# Substitutions in a nanobody against Clostridium ferredoxin

Target, ferredoxin from Clostridium: MKSSIKVINLNNKKVISNIRSALANKNGIIACEIKATQGTIDVIYDEHYIKEEEILDTIENLGYSTI

Starting nanobody, numbered sequentially rather than by an antibody scheme: QVQLQESGGGSVQPGGSLTLSCAASGYEYEIIEMGWFRQAPGKENEGVAAIGTGTGSTTYADSVKGRFTISRDNAKDTVYLRMNSLKPEDTAIYYCASDEYDPSDDTYRFYWGQGTQVTVSS

Predicted starting complex, target first:
């Protein structure tokens, strides 16, 4: 399963690093692609273990806005 | 698509040693960093060690400094985590991770392995 998520101010290395670490803590995340210039995060995940809502919540709980 | 294969996990007594390995394959871009994370029962994920592929620069969690050593075999795209003086609190699932970077579109790609269990029983 693949989701594409837009994140405000993604072109900051601290933001990218924090999101990477938070997603690494979740079961079912297989890969993550962060396009810093476009402000998008593409996440490949197993929907049997994790749903898009939890991925969105993970990013937002770090204090970053998703759209 | 990058594939990461961890190996070397198992059970050991306190004070023992283990070496984990992680082989990367299927990468399309430059791997810029590889490393290890761990998740102990009931705890948050913890970064353990990382190594930069260009600089060889290493980073360690404070809890493992002086006991664990990360290294990389550039010829085989394999990283190792030598774990010495193991403690019961080192018991966790250890996950390999790799970071690719594509400078043409400023894109980071992160991949995680399935994990290997390390158990240190007293």
């Amino acid at each position: 399963m693949k989701s594409s998520i837009k994140v405000i101010n993604l072109n900051n290395k601290k933001v990218i690093s924090n999101i990477r670490s938070a997603l690494a803590n979740k079961n079912g995340i297989i890969a993550c692609e962060i396009k810093a210039t476009q402000g998008t995060i593409d996440v490949i995940y197993d929907e049997h273990y994790i749903k898009e809502e939890e991925i969105l919540d993970t990013i937002e709980n770090l204090g970053y806005s998703t759209i | 698509q990058v594939q990461l294969q961890e190996s070397g996990g198992g059970s050991v007594q306190p004070g023992g040693s283990l070496t984990l390995s992680c082989a990367a394959s299927g990468y399309e871009y430059e791997i810029i960093e590889m490393g290890w994370f761990r998740q102990a029962p009931g705890k948050e994920n913890e970064g353990v060690a990382a190594i930069g592929t260009g600089t060889g620069s290493t980073t360690y969690a404070d809890s493992v400094k002086g006991r664990f050593t990360i290294s990389r075999d550039n010829a085989k795209d394999t990283v190792y985590l030598r774990m010495n003086s193991l403690k019961p609190e080192d018991t966790a699932i250890y996950y390999c991770a790799s970071d690719e970077y594509d400078p043409s579109d400023d894109t980071y790609r992160f991949y995680w392995g399935q994990g290997t269990q390390v158990t240190v029983s007293s």

Every structure and every effect on binding described here is a computed prediction, not a measurement.

## p.Arg109Trp

With p.Arg109Trp in the binder's CDR3 loop, predicted affinity falls sharply. Arg109 lies against target Glu33 and forms a salt bridge with it. Tryptophan replaces that flexible, charged side chain with a rigid double ring, which may be too bulky here. The mutant has no reliable bound structure to check this against, and the starting design remains the template.

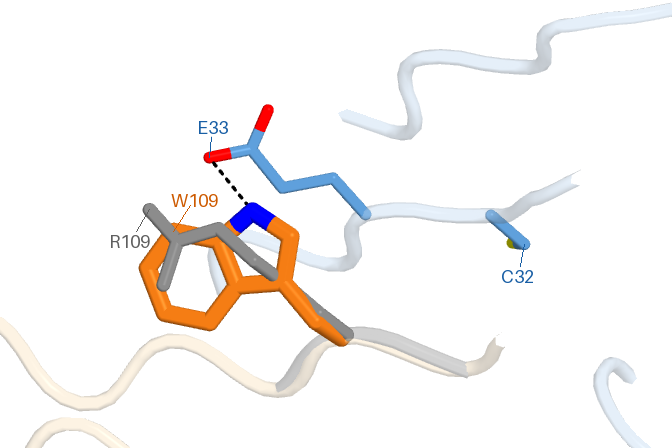
The p.Arg109Trp substitution, with the old side chain in gray, the new one in orange, and target Cys32 and Glu33 in blue. Throughout, dashed lines are the polar contacts of just the one model drawn; the text goes by what most predictions agree on, which may be fewer bonds.

## p.Asp105Arg/p.Thr107Ile/p.Tyr111Ala

Predicted affinity rises with these three CDR3 substitutions, and the mutant becomes the template. Binder Ile107 rests on target Glu33 and Lys35 as threonine did, and its larger nonpolar surface may better cover their aliphatic stems. Binder Ala111 only grazes target Ile30 and Ala31, whereas tyrosine packed against Ala31. Position 105 makes only a glancing contact with target Thr37, before and after. The gain cannot be assigned to any one change.

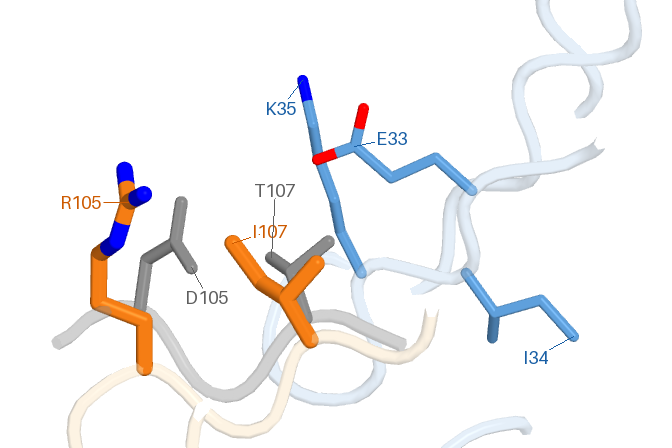
Substitutions p.Thr107Ile and p.Asp105Arg, with target Glu33, Ile34 and Lys35.

## p.Asp99Asn/p.Phe110Tyr/p.Ala111Pro

This combination brings a steep fall in predicted affinity. In the template, Asp99 forms a salt bridge with target Arg20, while Phe110 nestles among target Ile16, Arg20, Cys32 and Ile34 and hydrogen-bonds to Cys32, backbone to backbone. Asparagine removes the charge, tyrosine brings a hydroxyl into a largely nonpolar site, and proline constrains the adjoining backbone. Any of these could explain why the mutant cannot be placed on the target with confidence.

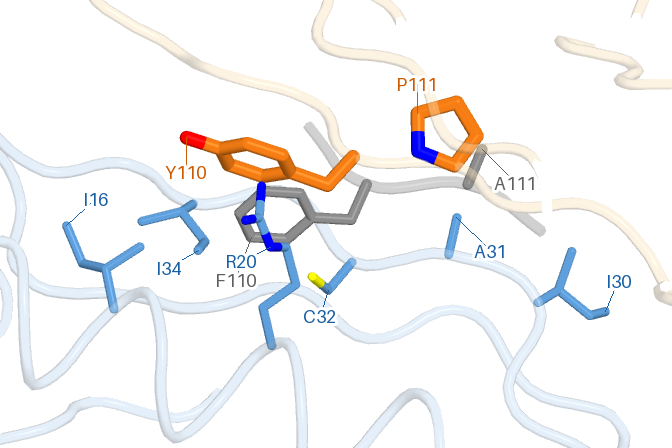
Substitutions p.Phe110Tyr and p.Ala111Pro, with target Ile16, Arg20, Ile30, Ala31, Cys32 and Ile34.

## p.Ala97Tyr/p.Tyr108Arg/p.Arg109Lys

Predicted affinity falls for this CDR3 mutant. Binder Arg108 keeps the backbone hydrogen bond to target Ile34 but loses tyrosine's packing against target Ile16. Lys109 still touches target Glu33, though without a salt bridge, and Tyr97 makes no lasting contact where alanine brushed target Arg20.

The effects spread: binder Asp99 loses its salt bridge to Arg20, and Phe110 its packing against target Cys32. Binder Tyr29 and Ala111 gain contacts with target Glu33 and Ala31, respectively, but binder Glu28 now sits near the like charge of Glu33. The losses apparently outweigh the gains.

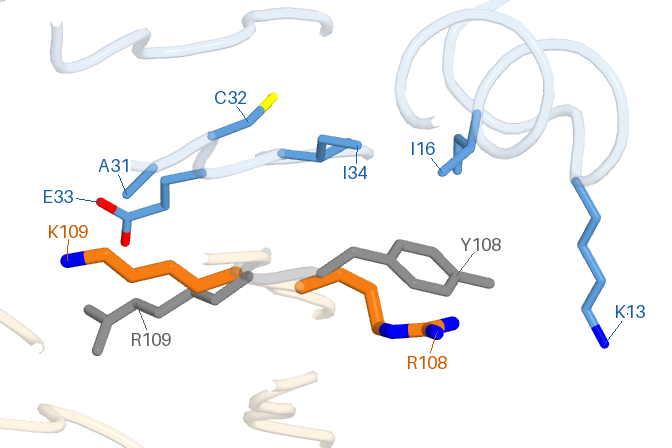
Substitutions p.Tyr108Arg and p.Arg109Lys, with target residues including Ile16, Glu33 and Ile34.

## p.Tyr108Glu/p.Phe110Leu/p.Ala111Thr

Here predicted affinity falls far below the template's, and no dependable complex emerges. The binder gives up both aromatic rings that cover target Ile16, one for a carboxylate and the other for a smaller, branched side chain. Lost hydrophobic packing is a plausible cause, although the threonine at 111 may contribute.

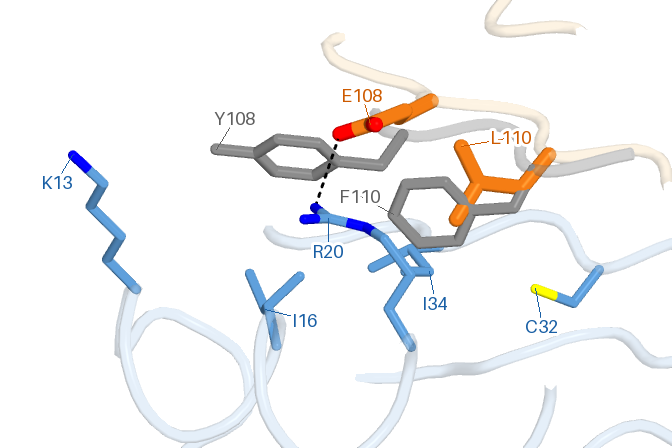
Substitutions p.Phe110Leu and p.Tyr108Glu, with target Lys13, Ile16, Arg20, Cys32 and Ile34.

## p.Asp99Asn/p.Ile107Pro/p.Phe110Tyr

A large fall in predicted affinity follows these substitutions, and the binding mode becomes uncertain. Proline could distort the stretch where binder residues 106 and 108 pair with the backbone of target Ala36 and Ile34. However, Asn99 and Tyr110 have already fared badly together with Ile107 intact, so the missing charge or the added hydroxyl may be enough.

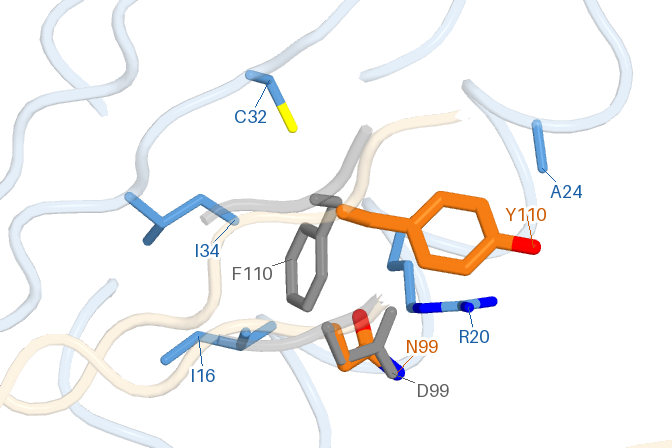
Substitutions p.Phe110Tyr and p.Asp99Asn laid onto the template's pose, with target Ile16, Arg20, Ala24, Cys32 and Ile34.

## p.Ile32Ser/p.Arg109Thr/p.Ala111Tyr

Predicted affinity falls heavily for this mutant, which has no well-defined position on the target. Threonine at binder position 109 is probably too short to replace arginine's contact with target Glu33, and Tyr111 reverses part of the earlier successful combination. The binder's Ile32, in CDR1, has no persistent target contact, so any effect of serine there may be indirect.

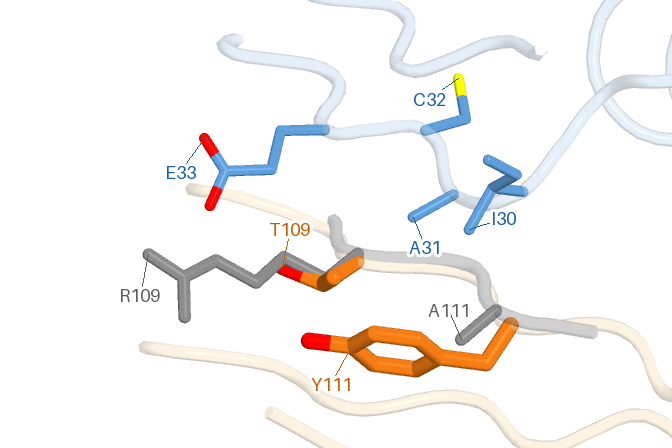
Substitutions p.Arg109Thr and p.Ala111Tyr, with target Ile30, Ala31, Cys32 and Glu33.

## p.Glu33Asn/p.Asp99Tyr/p.Asp106Arg

Replacing these three acidic binder residues makes predicted affinity fall sharply. The binder's own Glu33, in CDR1, does not steadily touch the target, but its Asp99 pairs with target Arg20 and its Asp106 sits against target Ala36. Tyrosine cannot supply the salt bridge, and a long arginine may fit poorly at 106. Without a trustworthy model of the complex, both explanations remain tentative.

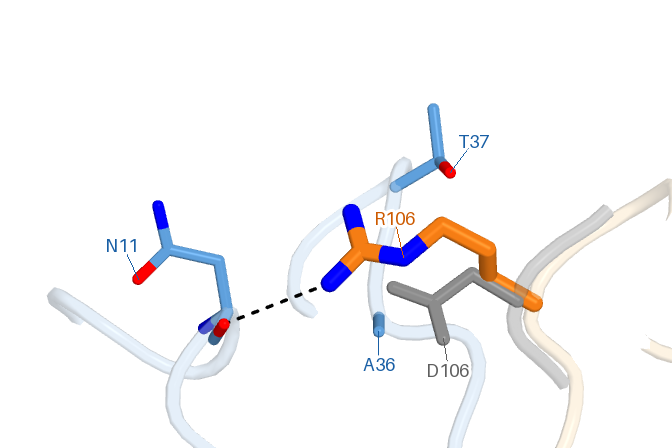
The p.Asp106Arg substitution, with target Asn11, Ala36 and Thr37.

## p.Ile107Leu/p.Tyr108Arg/p.Arg109Leu

Changing these consecutive CDR3 residues produces another large fall in predicted affinity, with no clear bound arrangement. Arginine at 108 has already failed to reproduce tyrosine's contact with target Ile16. In addition, Leu109 cannot pair with the charge of target Glu33, and Leu107 alters the shape presented to target Glu33 and Lys35. These costs may add up.

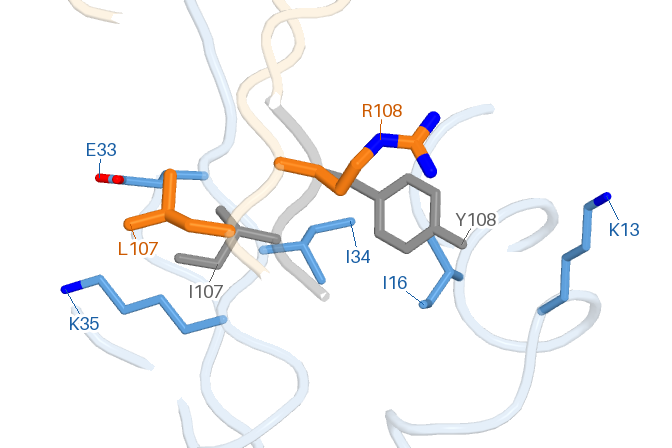
Substitutions p.Tyr108Arg and p.Ile107Leu, with target Lys13, Ile16, Glu33, Ile34 and Lys35.

## p.Asp106Tyr

With p.Asp106Tyr alone, predicted affinity falls. The backbone hydrogen bond to target Ala36 survives, but the residue's packing shifts from Ala36 to target Thr37. This suggests that a compact side chain settles against Ala36 better than a large ring does.

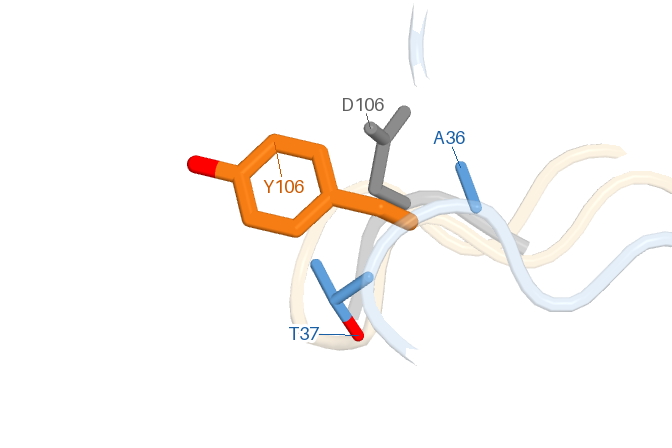
The p.Asp106Tyr substitution, with target Ala36 and Thr37.

## p.Ala97Thr/p.Asp106Asn/p.Phe110Leu

Predicted affinity falls steeply with this set, and the mutant's placement is unresolved. Binder Ala97 is only marginally in contact with target Arg20, and asparagine at 106 is about the size of aspartate. Suspicion therefore rests on Leu110, which may fill the space between target Ile16, Arg20 and Ile34 less fully than phenylalanine, though its effect is not isolated.

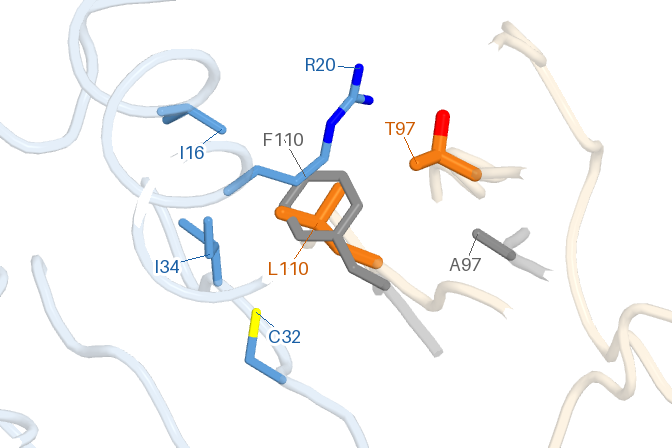
Substitutions p.Phe110Leu and p.Ala97Thr, with target Ile16, Arg20, Cys32 and Ile34.

## p.Tyr29Phe/p.Asp106Trp/p.Phe110Leu

For this mutant, predicted affinity falls a long way and no convincing complex is found. Leu110 has now accompanied a large loss with three different sets of partners, which strengthens the case against it. Trp106 may also share tyrosine's difficulty at that position. Binder Tyr29, in CDR1, only skims target Glu33 in the template, so the contacts say little about losing its hydroxyl.

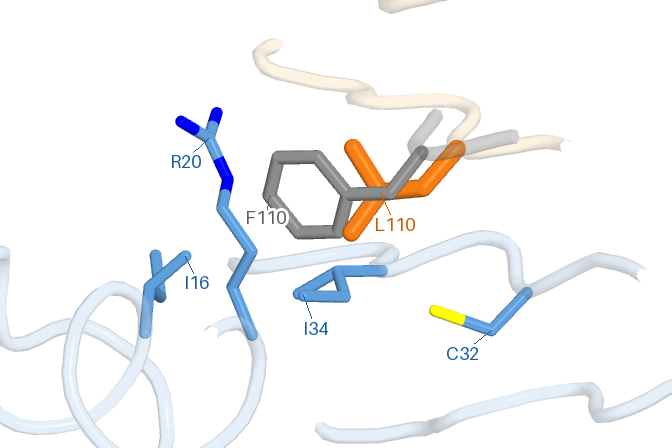
The p.Phe110Leu substitution, with target Ile16, Arg20, Cys32 and Ile34.

## p.Ile107Pro/p.Tyr108Phe/p.Phe110Gly

Together these substitutions cause a severe fall in predicted affinity, leaving the bound geometry in doubt. Binder Phe108 retains a ring, but Gly110 has no side chain to offer target Ile16, Arg20 and Ile34. Rigid proline and flexible glycine may also unsettle the pairing of CDR3 with the target's strand.

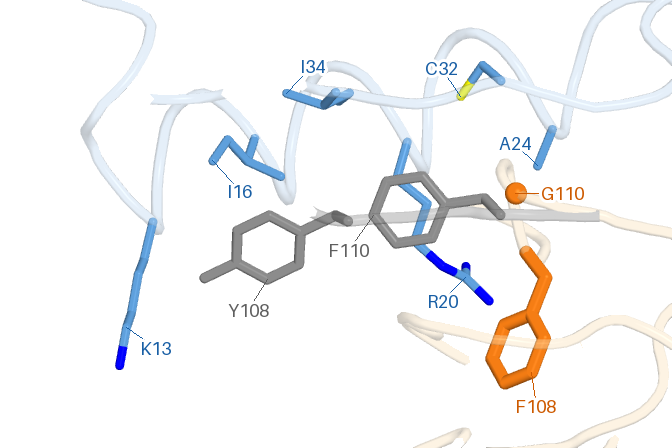
Substitutions p.Phe110Gly and p.Tyr108Phe laid onto the template's pose, with target residues including Ile16, Arg20 and Ile34.

## p.Tyr108Gly/p.Phe110Met/p.Ala111Val

Predicted affinity again falls sharply, and the mutant's contacts cannot be reliably assigned. Glycine removes the binder ring at 108 that touches target Ile16, while methionine at 110 is nonpolar but lacks phenylalanine's flat, rigid shape. The result fits a need for aromatic packing, although a cost from the branched Val111 cannot be excluded.

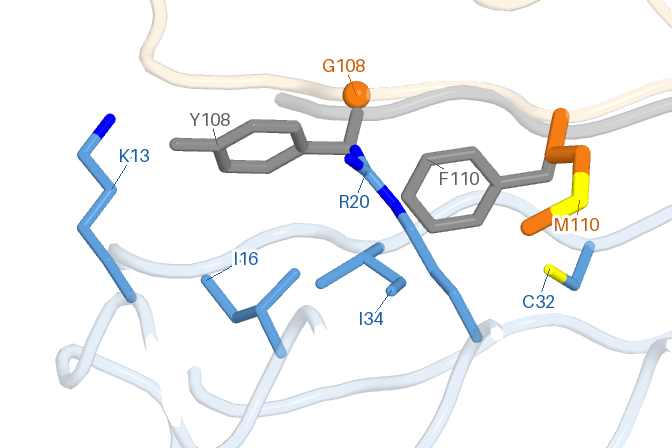
Substitutions p.Phe110Met and p.Tyr108Gly, with target Lys13, Ile16, Arg20, Cys32 and Ile34.

## p.Arg109Ser

The single substitution p.Arg109Ser makes predicted affinity fall. Serine scarcely reaches target Cys32 and Glu33, so both arginine's salt bridge and its packing disappear. Binder Ile107 also loses its contact with target Glu33, and binder Glu28 comes near that residue's negative charge. This mutant alone cannot tell us whether charge or packing matters more.

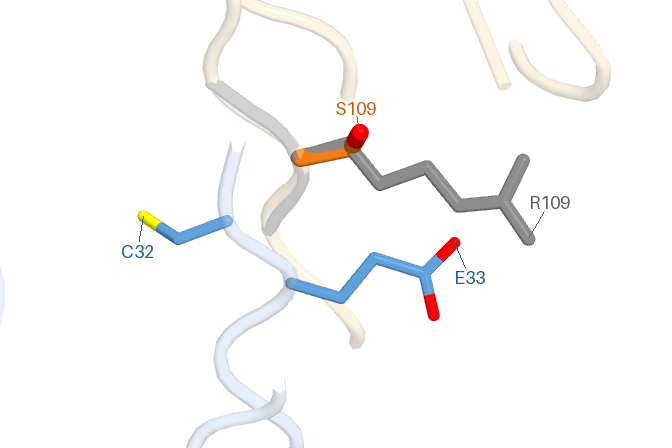
The p.Arg109Ser substitution, with target Cys32 and Glu33.

## p.Arg109Phe

With p.Arg109Phe, predicted affinity rises, and this mutant becomes the template. The ring lies against both Ala31 and Glu33 of the target. The gain comes even though the salt bridge is gone, binder Glu28 is close to target Glu33, and binder Phe110 no longer packs against target Cys32.

Well-fitted packing thus seems able to outweigh charge at 109. Serine is probably too small and tryptophan perhaps too large, although tryptophan was tested in the starting design, with the bulky Tyr111 nearby.

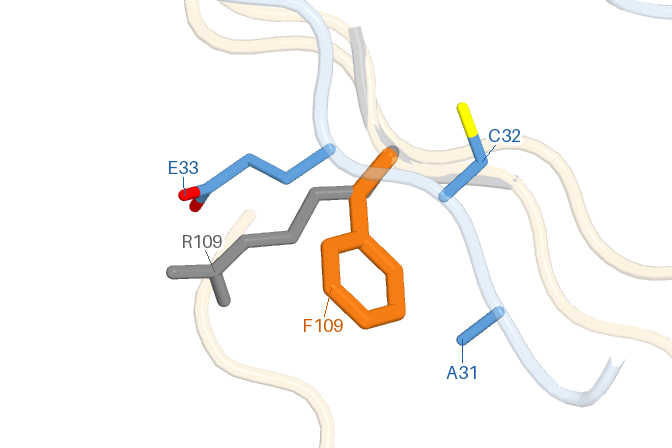
The p.Arg109Phe substitution, with target Ala31, Cys32 and Glu33.

## p.Ala97Trp/p.Asp106Thr/p.Phe109Tyr

Predicted affinity rises with these substitutions, and all three are kept. Binder Trp97 only brushes target Arg20, as alanine did. Thr106 preserves the backbone hydrogen bond and packing with target Ala36, and Tyr109 covers target Ala31 and Glu33 as phenylalanine did. These essentially unchanged contacts do not explain the gain or single out its source.

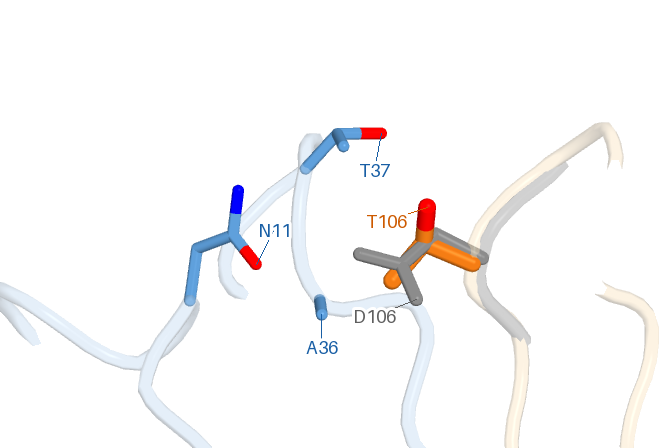
The p.Asp106Thr substitution, with target Asn11, Ala36 and Thr37.

## The resulting design

The best design overall is this last mutant: QVQLQESGGGSVQPGGSLTLSCAASGYEYEIIEMGWFRQAPGKENEGVAAIGTGTGSTTYADSVKGRFTISRDNAKDTVYLRMNSLKPEDTAIYYCWSDEYDPSRTIYYFAWGQGTQVTVSS

Relative to the start it carries p.Ala97Trp/p.Asp105Arg/p.Asp106Thr/p.Thr107Ile/p.Arg109Tyr/p.Tyr111Ala. Its predicted affinity is far higher, and its interface is modelled with confidence.

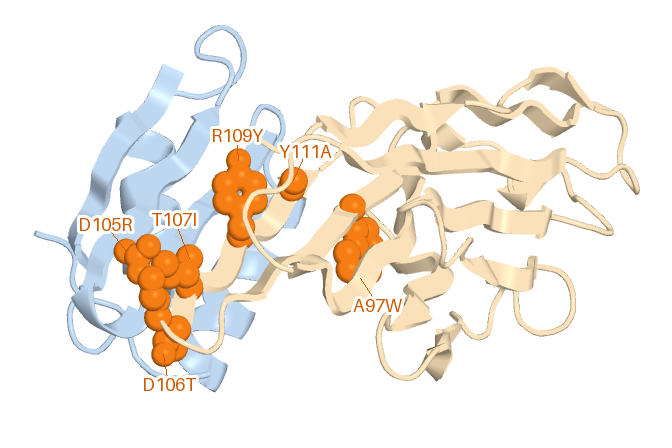
The whole final complex, with the target in pale blue, the binder in pale orange, and side chains that differ from the start as orange spheres.

## What this target wants from a binder

The predictions favor a binder that runs along the target's strand, with backbone hydrogen bonds from binder positions 106, 108, 110 and 112 to target Ala36, Ile34, Cys32 and Ile30, respectively. Aromatic side chains supply much of the packing: binder Tyr108 on target Ile16, Phe110 among target Ile16, Arg20 and Ile34, and framework Trp112, never varied, on target Ala24 and Ile29 through Cys32.

At binder position 109 the predictions favor phenylalanine or tyrosine, spanning target Ala31 and Glu33. A compact residue at 106, isoleucine at 107 and alanine at 111 also appear suitable, though mostly on evidence from combined substitutions. Among polar contacts, binder Asp99 pairs with target Arg20, while binder Tyr29 and Asn45 hydrogen-bond to target Glu33 and the Ala24 backbone, respectively. Binder Glu28 remains near target Glu33, a possible repulsion whose removal is untested.

Single substitutions argue against tyrosine at 106 and against serine or tryptophan at 109. Every mutant that replaces Asp99, Tyr108 or Phe110, or puts proline at 107 or 111, also loses predicted affinity. None of those changes is tested alone, but the predictions favor avoiding them.